# Reading a nanobody interface with HigB, swap by swap

The starting design is a nanobody set against HigB, a bacterial mRNA interferase.

Target: MHIISQKKLRDFWTIQPKAELDLRKWYAFVRRCHWRNSADIKAVFATASFFRGNRVVFNIGGNNFRLVVKMVYQSFRVYVRFVGTHAEYDRIDAETI

Starting nanobody: EVQLVESGGGLVQAGGFLRLSCELRGSISDLDIIAWFRQAPGKEREFVAGMVLETNYAEFVKGRFTISRDNAKSTVYLQMSSLKPEDTAIYFCARSRPSGSMLRPSEYDYWGRGTQVTVSS

The two are predicted to dock like this:
């Protein structure tokens, strides 16, 4: 997958160092994946949540952090929309952010 | 230069438990997918459990089997409990680099020789 962009992940782990290792692993793994649909994602990320508009929410660092992306399967692209703590995630709308 | 060596299979009574081991030899990354498949006589290989960043389980084993990894020993385990006669099969450990679906045997480029699990009633 082509991830847009690692910068949003780096900006977050600069202020939240506890997230760095897990986000680096997520980024390195997902870059090598070729996901065609949500079933391909669910097979690897069993705790992922799926929303309208090809939105996916990953759990990073167990239950500590949330990563919201928008999928464009046709071009193998992943747009990073949000990364934050569980509490910060509770204040956003995963479908629209 | 990748080799997977399964062990821990055997004969056990229904309701019993076993722990299978898969020793990971060679150039295997912690970002590689490691999975257990099984094959009963006359049937195709089917996904049992797999892991990379998270764990995943076939529906028929949820709550009974647990996959885990010990990086210090370069070993992946399948802890099996509440075993049933229908769990009787050869159990295979397999490795894939990140790609399409974890569930499909065709996505895996390295396989162990398998270990027999027999569950008597």
């Amino acid at each position: 997958m082509h991830i847009i962009s690692q910068k949003k992940l780096r900006d977050f782990w600069t202020i939240q160092p506890k997230a760095e290792l897990d986000l680096r692993k997520w980024y390195a793994f997902v870059r090598r994946c070729h996901w065609r649909n949500s079933a391909d994602i669910k097979a690897v990320f069993a705790t992922a949540s799926f929303f309208r508009g090809n939105r996916v929410v990953f759990n990073i660092g167990g239950n500590n952090f949330r990563l919201v992306v928008k999928m464009v399967y046709q071009s193998f692209r992943v747009y990073v929309r949000f990364v934050g703590t569980h509490a910060e995630y509770d204040r956003i709308d995963a479908e629209t952010i | 230069e990748v080799q997977l060596v399964e062990s821990g299979g055997g004969l056990v009574q229904a309701g019993g438990f076993l722990r299978l081991s898969c020793e990971l030899r060679g150039s295997i990354s912690d970002l590689d997918i490691i999975a257990w498949f099984r094959q009963a006589p006359g049937k195709e290989r089917e996904f049992v459990a797999g892991m990379v960043l998270e764990t995943n389980y076939a529906e028929f084993v949820k709550g009974r089997f647990t996959i885990s990894r010990d990086n210090a020993k370069s070993t992946v385990y399948l802890q099996m409990s509440s075993l049933k006669p229908e769990d009787t099969a050869i159990y295979f450990c397999a490795r894939s680099r990140p790609s399409g679906s974890m569930l499909r045997p065709s996505e895996y480029d390295y396989w162990g020789r398998g270990t027999q699990v027999t569950v008597s009633s």

Residues are numbered sequentially along each chain, not by an antibody scheme. The binder's three loops, CDR1 to CDR3, gather around a target helix bearing Lys25, Ala28, Phe29 and Arg32. CDR2 also reaches the target's Ala43 to Thr47, where a second helix runs into a loop.

All structures and outcomes here are computed predictions of the interface, not measurements. Each round is compared with the baseline, the best design so far.

## Round 1: leucine 31 to isoleucine

The binder's Leu31, in CDR1, rests against the target's Lys25 and Ala28. What does moving its branch point do?

Result: Predicted binding is about the same, and the baseline stands. Ile31 meets the target's Ala28, Phe29 and Arg32, apparently an even trade.

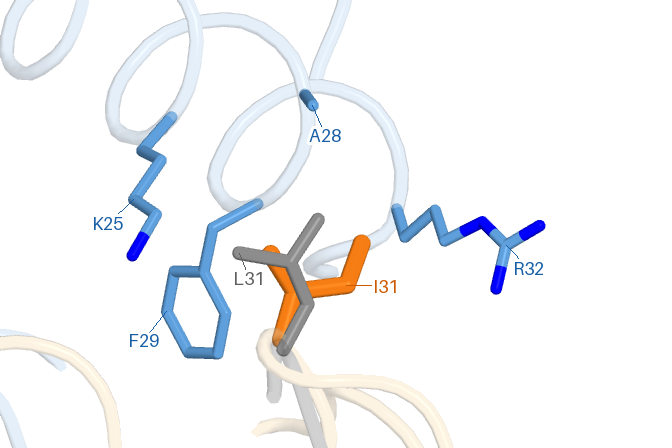
Leucine 31 (old, gray) to isoleucine (new, orange), with target Lys25, Ala28, Phe29 and Arg32 in blue. Only one of the repeated predictions is pictured each time, with dashes for its possible hydrogen bonds; the text follows the consensus of the predictions, so the two can differ.

## Round 2: valine 52 to leucine

In CDR2, the binder's Val52 touches the target's Phe29. How does a longer side chain fare?

Result: It underperforms in silico and is dropped. Leu52 still reaches that ring, but the binder's Leu53 loses it, and the salt bridge from binder Asp30 to target Lys25 disappears. The added bulk may displace its neighbors.

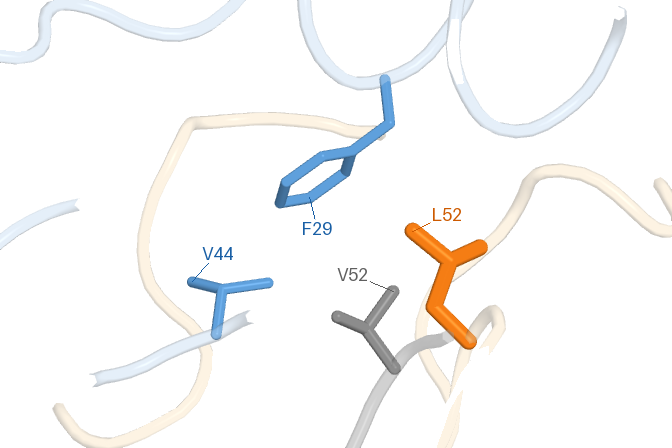
Valine 52 to leucine, beside target Phe29 and Val44.

## Round 3: threonine 55 to valine

The binder's Thr55, in CDR2, only grazes the target's Ala46. Does its hydroxyl matter?

Result: The model sees little difference, so threonine stays. Val55 is equally peripheral, suggesting that the hydroxyl contributes little.

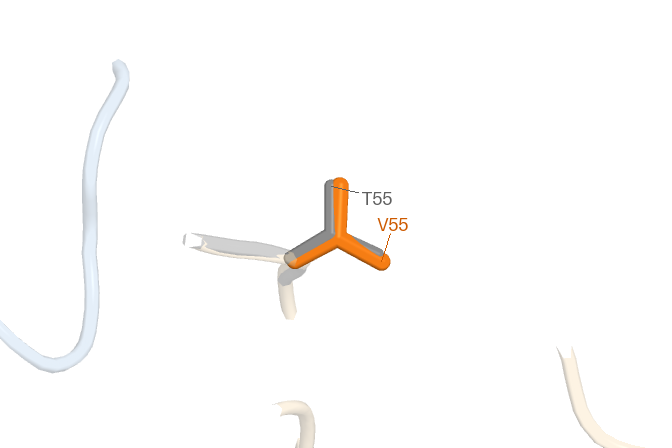
Threonine 55 to valine, with no target residue near enough to draw.

## Round 4: leucine 31 to tryptophan

What happens if a double ring replaces the binder's Leu31 against the target's Lys25 and Ala28?

Result: The variant is far less likely to bind, by the model, and is discarded. No reliable pose emerges, perhaps because tryptophan is too bulky to lie against this helix.

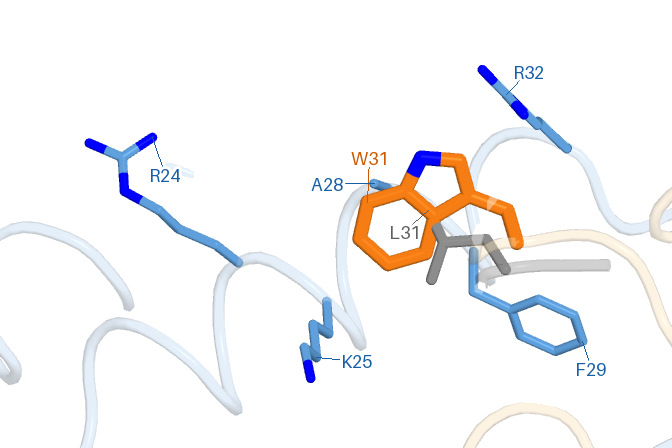
Leucine 31 to tryptophan, near target Lys25, Ala28, Phe29 and Arg32.

## Round 5: methionine 102 to phenylalanine

The binder's Met102, in CDR3, leans on the target's Val44. How does an aromatic ring compare?

Result: Predicted binding is weaker, and methionine remains. Phe102 touches the target's Ala43 as well as Val44, and binder Leu53 gains target Trp26. These added contacts do not explain the decline, though a rigid ring may fit less comfortably than a flexible chain.

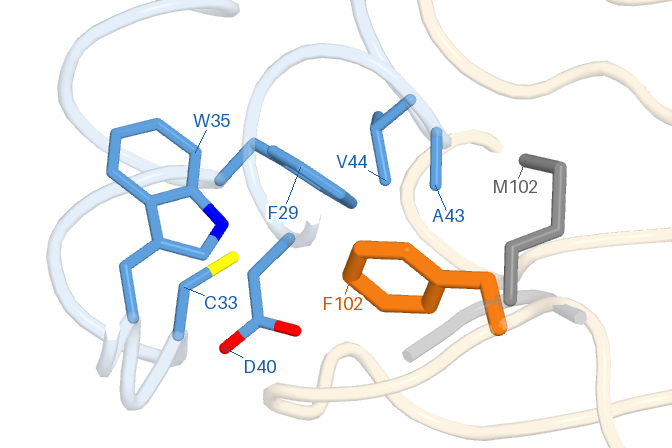
Methionine 102 to phenylalanine, among target residues including Phe29, Ala43 and Val44.

## Round 6: glycine 100 to serine

The binder's Gly100, in CDR3, brushes the target's His34 and Asp40. What does a small polar side chain change?

Result: Performance in silico is much the same, so glycine stays. Ser100 finds no lasting partner on the target.

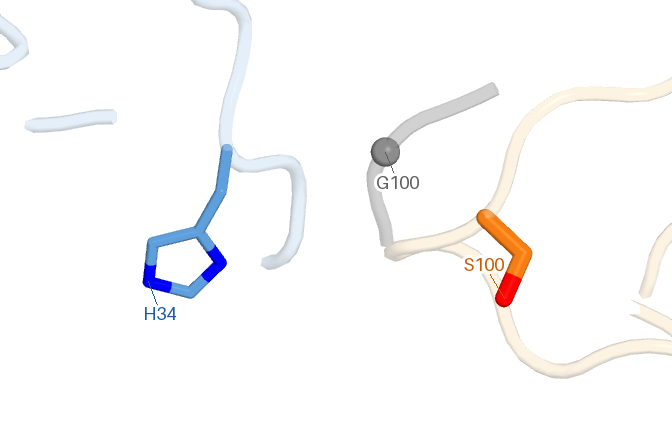
Glycine 100 to serine, near target His34.

## Round 7: glutamate 54 to valine

In CDR2, the binder's Glu54 lies against the target's Phe45 and Thr47, hydrogen bonding to Thr47 and to the backbone of Ala46 and Thr47. What if it becomes hydrophobic?

Result: This is a far poorer predicted binder, and it is set aside. The model cannot place it with confidence. Valine's side chain accepts no hydrogen bonds, so the hold on this loop is probably lost.

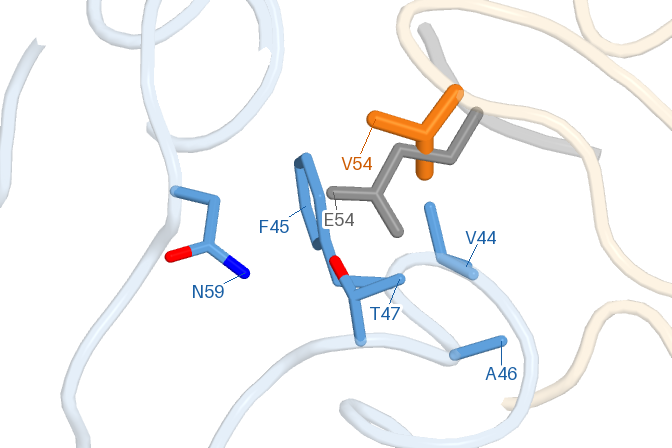
Glutamate 54 to valine, by target Phe45, Ala46 and Thr47.

## Round 8: asparagine 56 to leucine

The binder's Asn56, also in CDR2, touches the target's Ala43 and hydrogen bonds to its backbone. How does a nonpolar residue of similar size do?

Result: Predicted binding is much weaker, with no dependable pose, and asparagine is retained. Backbone carbonyls near a helix's end often need a hydrogen bond donor, which leucine's side chain lacks.

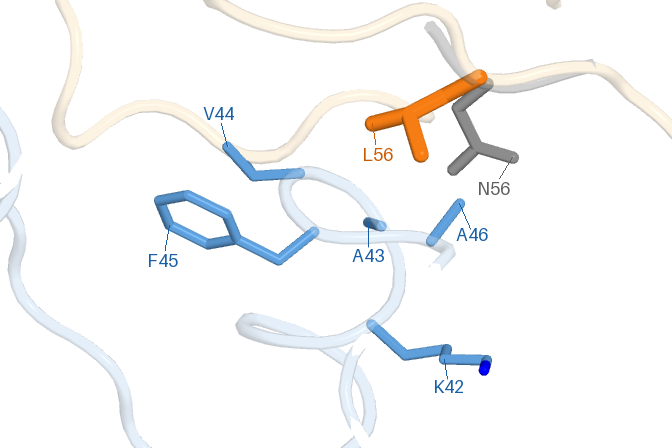
Asparagine 56 to leucine, overlaid on the earlier pose near target Ala43 and Ala46.

## Round 9: serine 99 to glycine

The binder's Ser99, in CDR3, skims the target's loop at Cys33, His34 and Trp35. What follows from removing its side chain?

Result: The variant outperforms in silico and becomes the baseline. Gly99 forms a backbone-to-backbone hydrogen bond with the target's His34. Glycine's small size and flexibility probably let the two main chains meet.

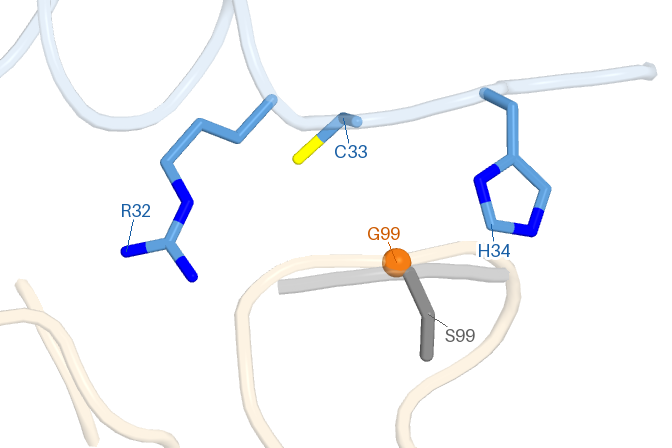
Serine 99 to glycine, alongside target Arg32, Cys33 and His34.

## Round 10: asparagine 56 to tryptophan

The binder's Asn56 now touches the target's Ala46 too, while keeping its bond to the Ala43 backbone. What does a large aromatic do here?

Result: By the model, it is much less likely to bind, and the baseline holds. No trustworthy pose appears. Tryptophan has a donor, but probably cannot position it as compact asparagine does.

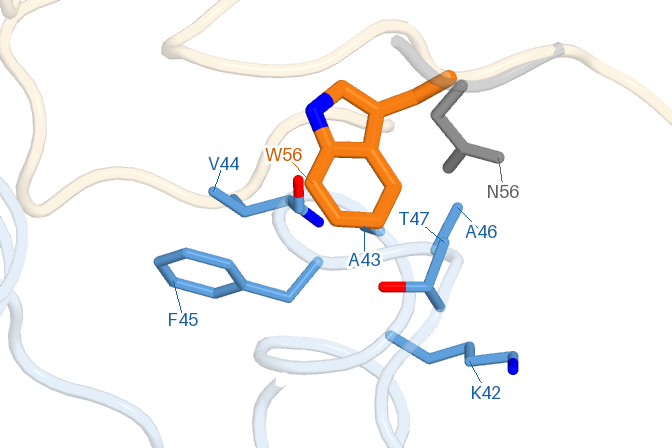
Asparagine 56 to tryptophan, overlaid on the earlier pose near target Ala43 and Ala46.

## Round 11: isoleucine 33 to phenylalanine

In CDR1, the binder's Ile33 sits against the target's Phe29. What comes of pairing ring with ring?

Result: The swap gives a poorer predicted binder and is not kept. Phe33 retains that contact and adds the target's Val44, so contacts alone do not account for the loss. Crowding is one possibility.

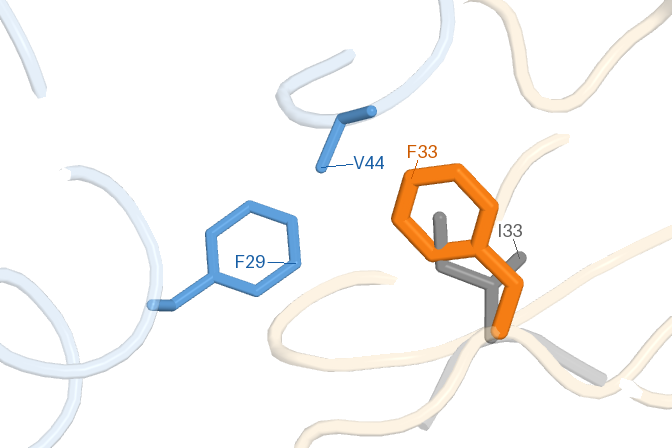
Isoleucine 33 to phenylalanine, next to target Phe29 and Val44.

## Round 12: arginine 104 to lysine

The binder's Arg104, in CDR3, has only glancing contact with the target's Asp40. Does the kind of positive charge matter?

Result: Predicted binding is essentially unchanged, and arginine stays. Lys104 makes no consistent target contact, which fits a position at the interface's edge.

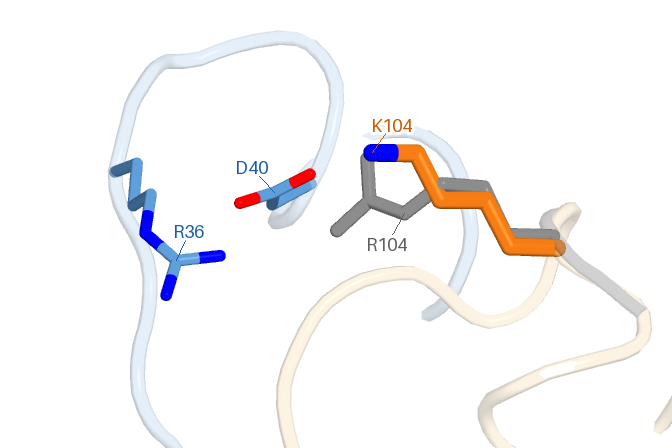
Arginine 104 to lysine, near target Arg36 and Asp40.

## Round 13: serine 101 to asparagine

The binder's Ser101, in CDR3, only just reaches the target's Asp40. How does an amide compare with its hydroxyl?

Result: Predicted binding is stronger, and Asn101 joins Gly99 in the baseline. It nestles against the target's Asp40 and hydrogen bonds to it. The longer side chain likely brings a donor within range of this acidic residue.

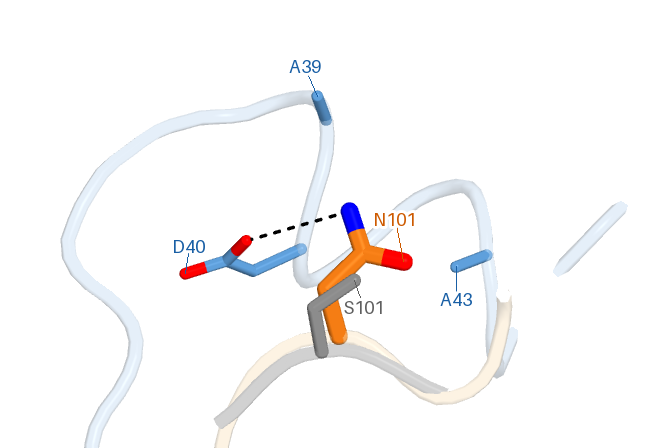
Serine 101 to asparagine, beside target Ala39, Asp40 and Ala43.

## Round 14: glycine 100 to glutamine

The binder's Gly100 lightly contacts the target's His34, Trp35 and Asp40. What does a long polar side chain do there?

Result: It underperforms in silico, so glycine remains. Gln100 merely grazes the target's Val44. The binder's Gly99 and Asn101 lose their hydrogen bonds, and its Asn56 loses target Ala46. Since serine was tolerated on an earlier baseline, glutamine's length may be what disturbs the loop.

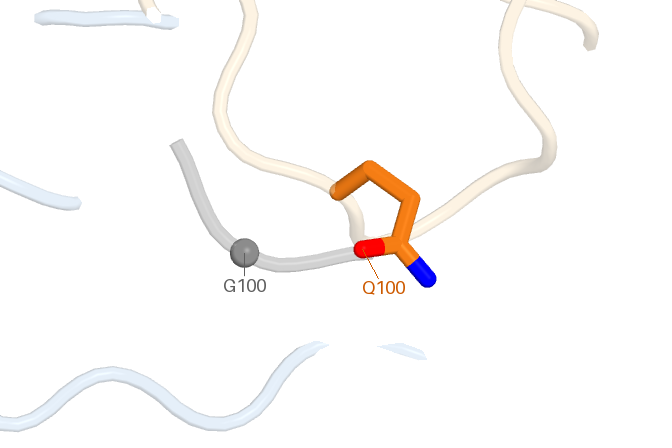
Glycine 100 to glutamine, with the old binder overlaid on the new pose and no target residue close enough to draw.

## Round 15: leucine 53 to valine

In CDR2, the binder's Leu53 spans the target's Lys25, Phe29 and Phe45. What happens with one carbon fewer?

Result: The variant is a much poorer predicted binder and is dropped. Of those partners, Val53 keeps only Phe45. It seems too short to bridge the target's helix and loop.

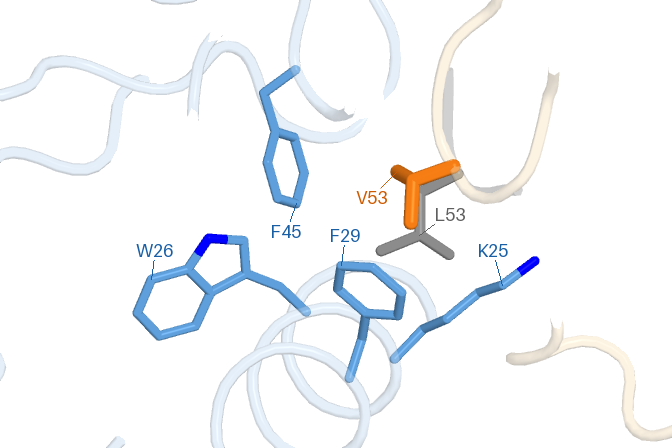
Leucine 53 to valine, facing target Lys25, Trp26, Phe29 and Phe45.

## Round 16: leucine 31 to tyrosine

In this baseline, the binder's Leu31 touches the target's Ala28. How does tyrosine fare in its place?

Result: Predicted binding is far weaker, and leucine stays. Tyr31 reaches the target's Lys25, Ala28 and Phe29, so lost contact is not the explanation. Alongside the tryptophan and isoleucine outcomes, this suggests a site suited to medium aliphatic side chains.

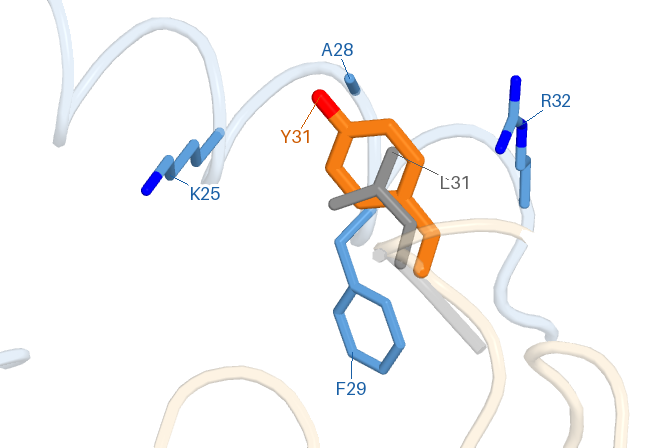
Leucine 31 to tyrosine, against target Lys25, Ala28, Phe29 and Arg32.

## Round 17: glutamate 54 to tyrosine

The binder's Glu54 still lies against the target's Phe45 and Thr47, hydrogen bonding to Ala46 and Thr47. What if a phenol replaces its carboxylate?

Result: The design is less likely to bind, by the model, and glutamate is kept. The pose shifts, taking Tyr54 to the target's Lys25 and Trp26. Binder Phe47 gains target Ala43 and binder Val52 gains target Phe45, but binder Leu53 loses its usual partners. Like valine, tyrosine apparently cannot reproduce glutamate's hydrogen bonds.

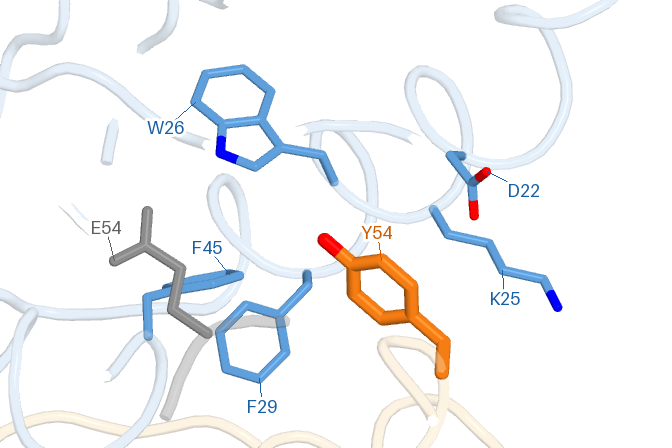
Glutamate 54 to tyrosine, with the old binder overlaid on the new pose near target Lys25, Trp26, Phe29 and Phe45.

## The final design

The best design carries serine 99 to glycine and serine 101 to asparagine. It is a far better predicted binder than the start, with a confidently modelled interface.

Final nanobody: EVQLVESGGGLVQAGGFLRLSCELRGSISDLDIIAWFRQAPGKEREFVAGMVLETNYAEFVKGRFTISRDNAKSTVYLQMSSLKPEDTAIYFCARSRPGGNMLRPSEYDYWGRGTQVTVSS

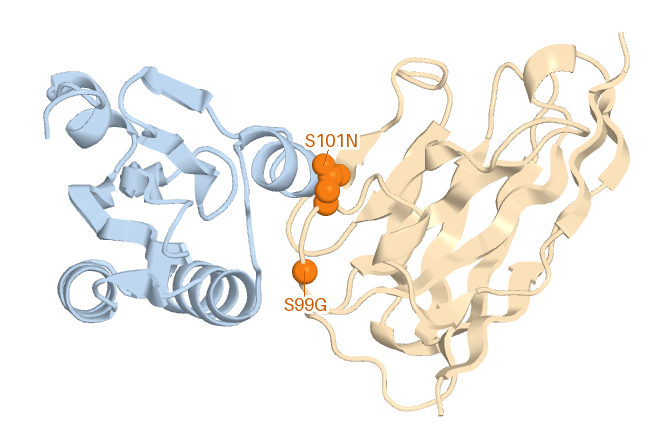
The whole final complex, with the target pale blue, the binder pale orange and the changed side chains as orange spheres.

## What does HigB want from a binder?

Around the target's Ala28, Phe29, Val44 and Phe45, the predictions favor nonaromatic hydrophobic side chains of the right length. On the binder, that means leucine or isoleucine at 31, Ile33, Val52, Leu53 and Met102.

They also favor well-placed hydrogen bonds from the binder: Glu54 to the target's Ala46 and Thr47, Asn56 to its Ala43 backbone, Gly99 to its His34 backbone, and Asn101 to its Asp40. Binder positions 55 and 104 tolerate conservative swaps, and 100 appears to need a small residue.

The model disfavors aromatics at binder positions 31, 33, 54, 56 and 102, a longer residue at 52, a shorter one at 53, and nonpolar replacements at 54 or 56. Touching more of the target does not by itself improve predicted binding.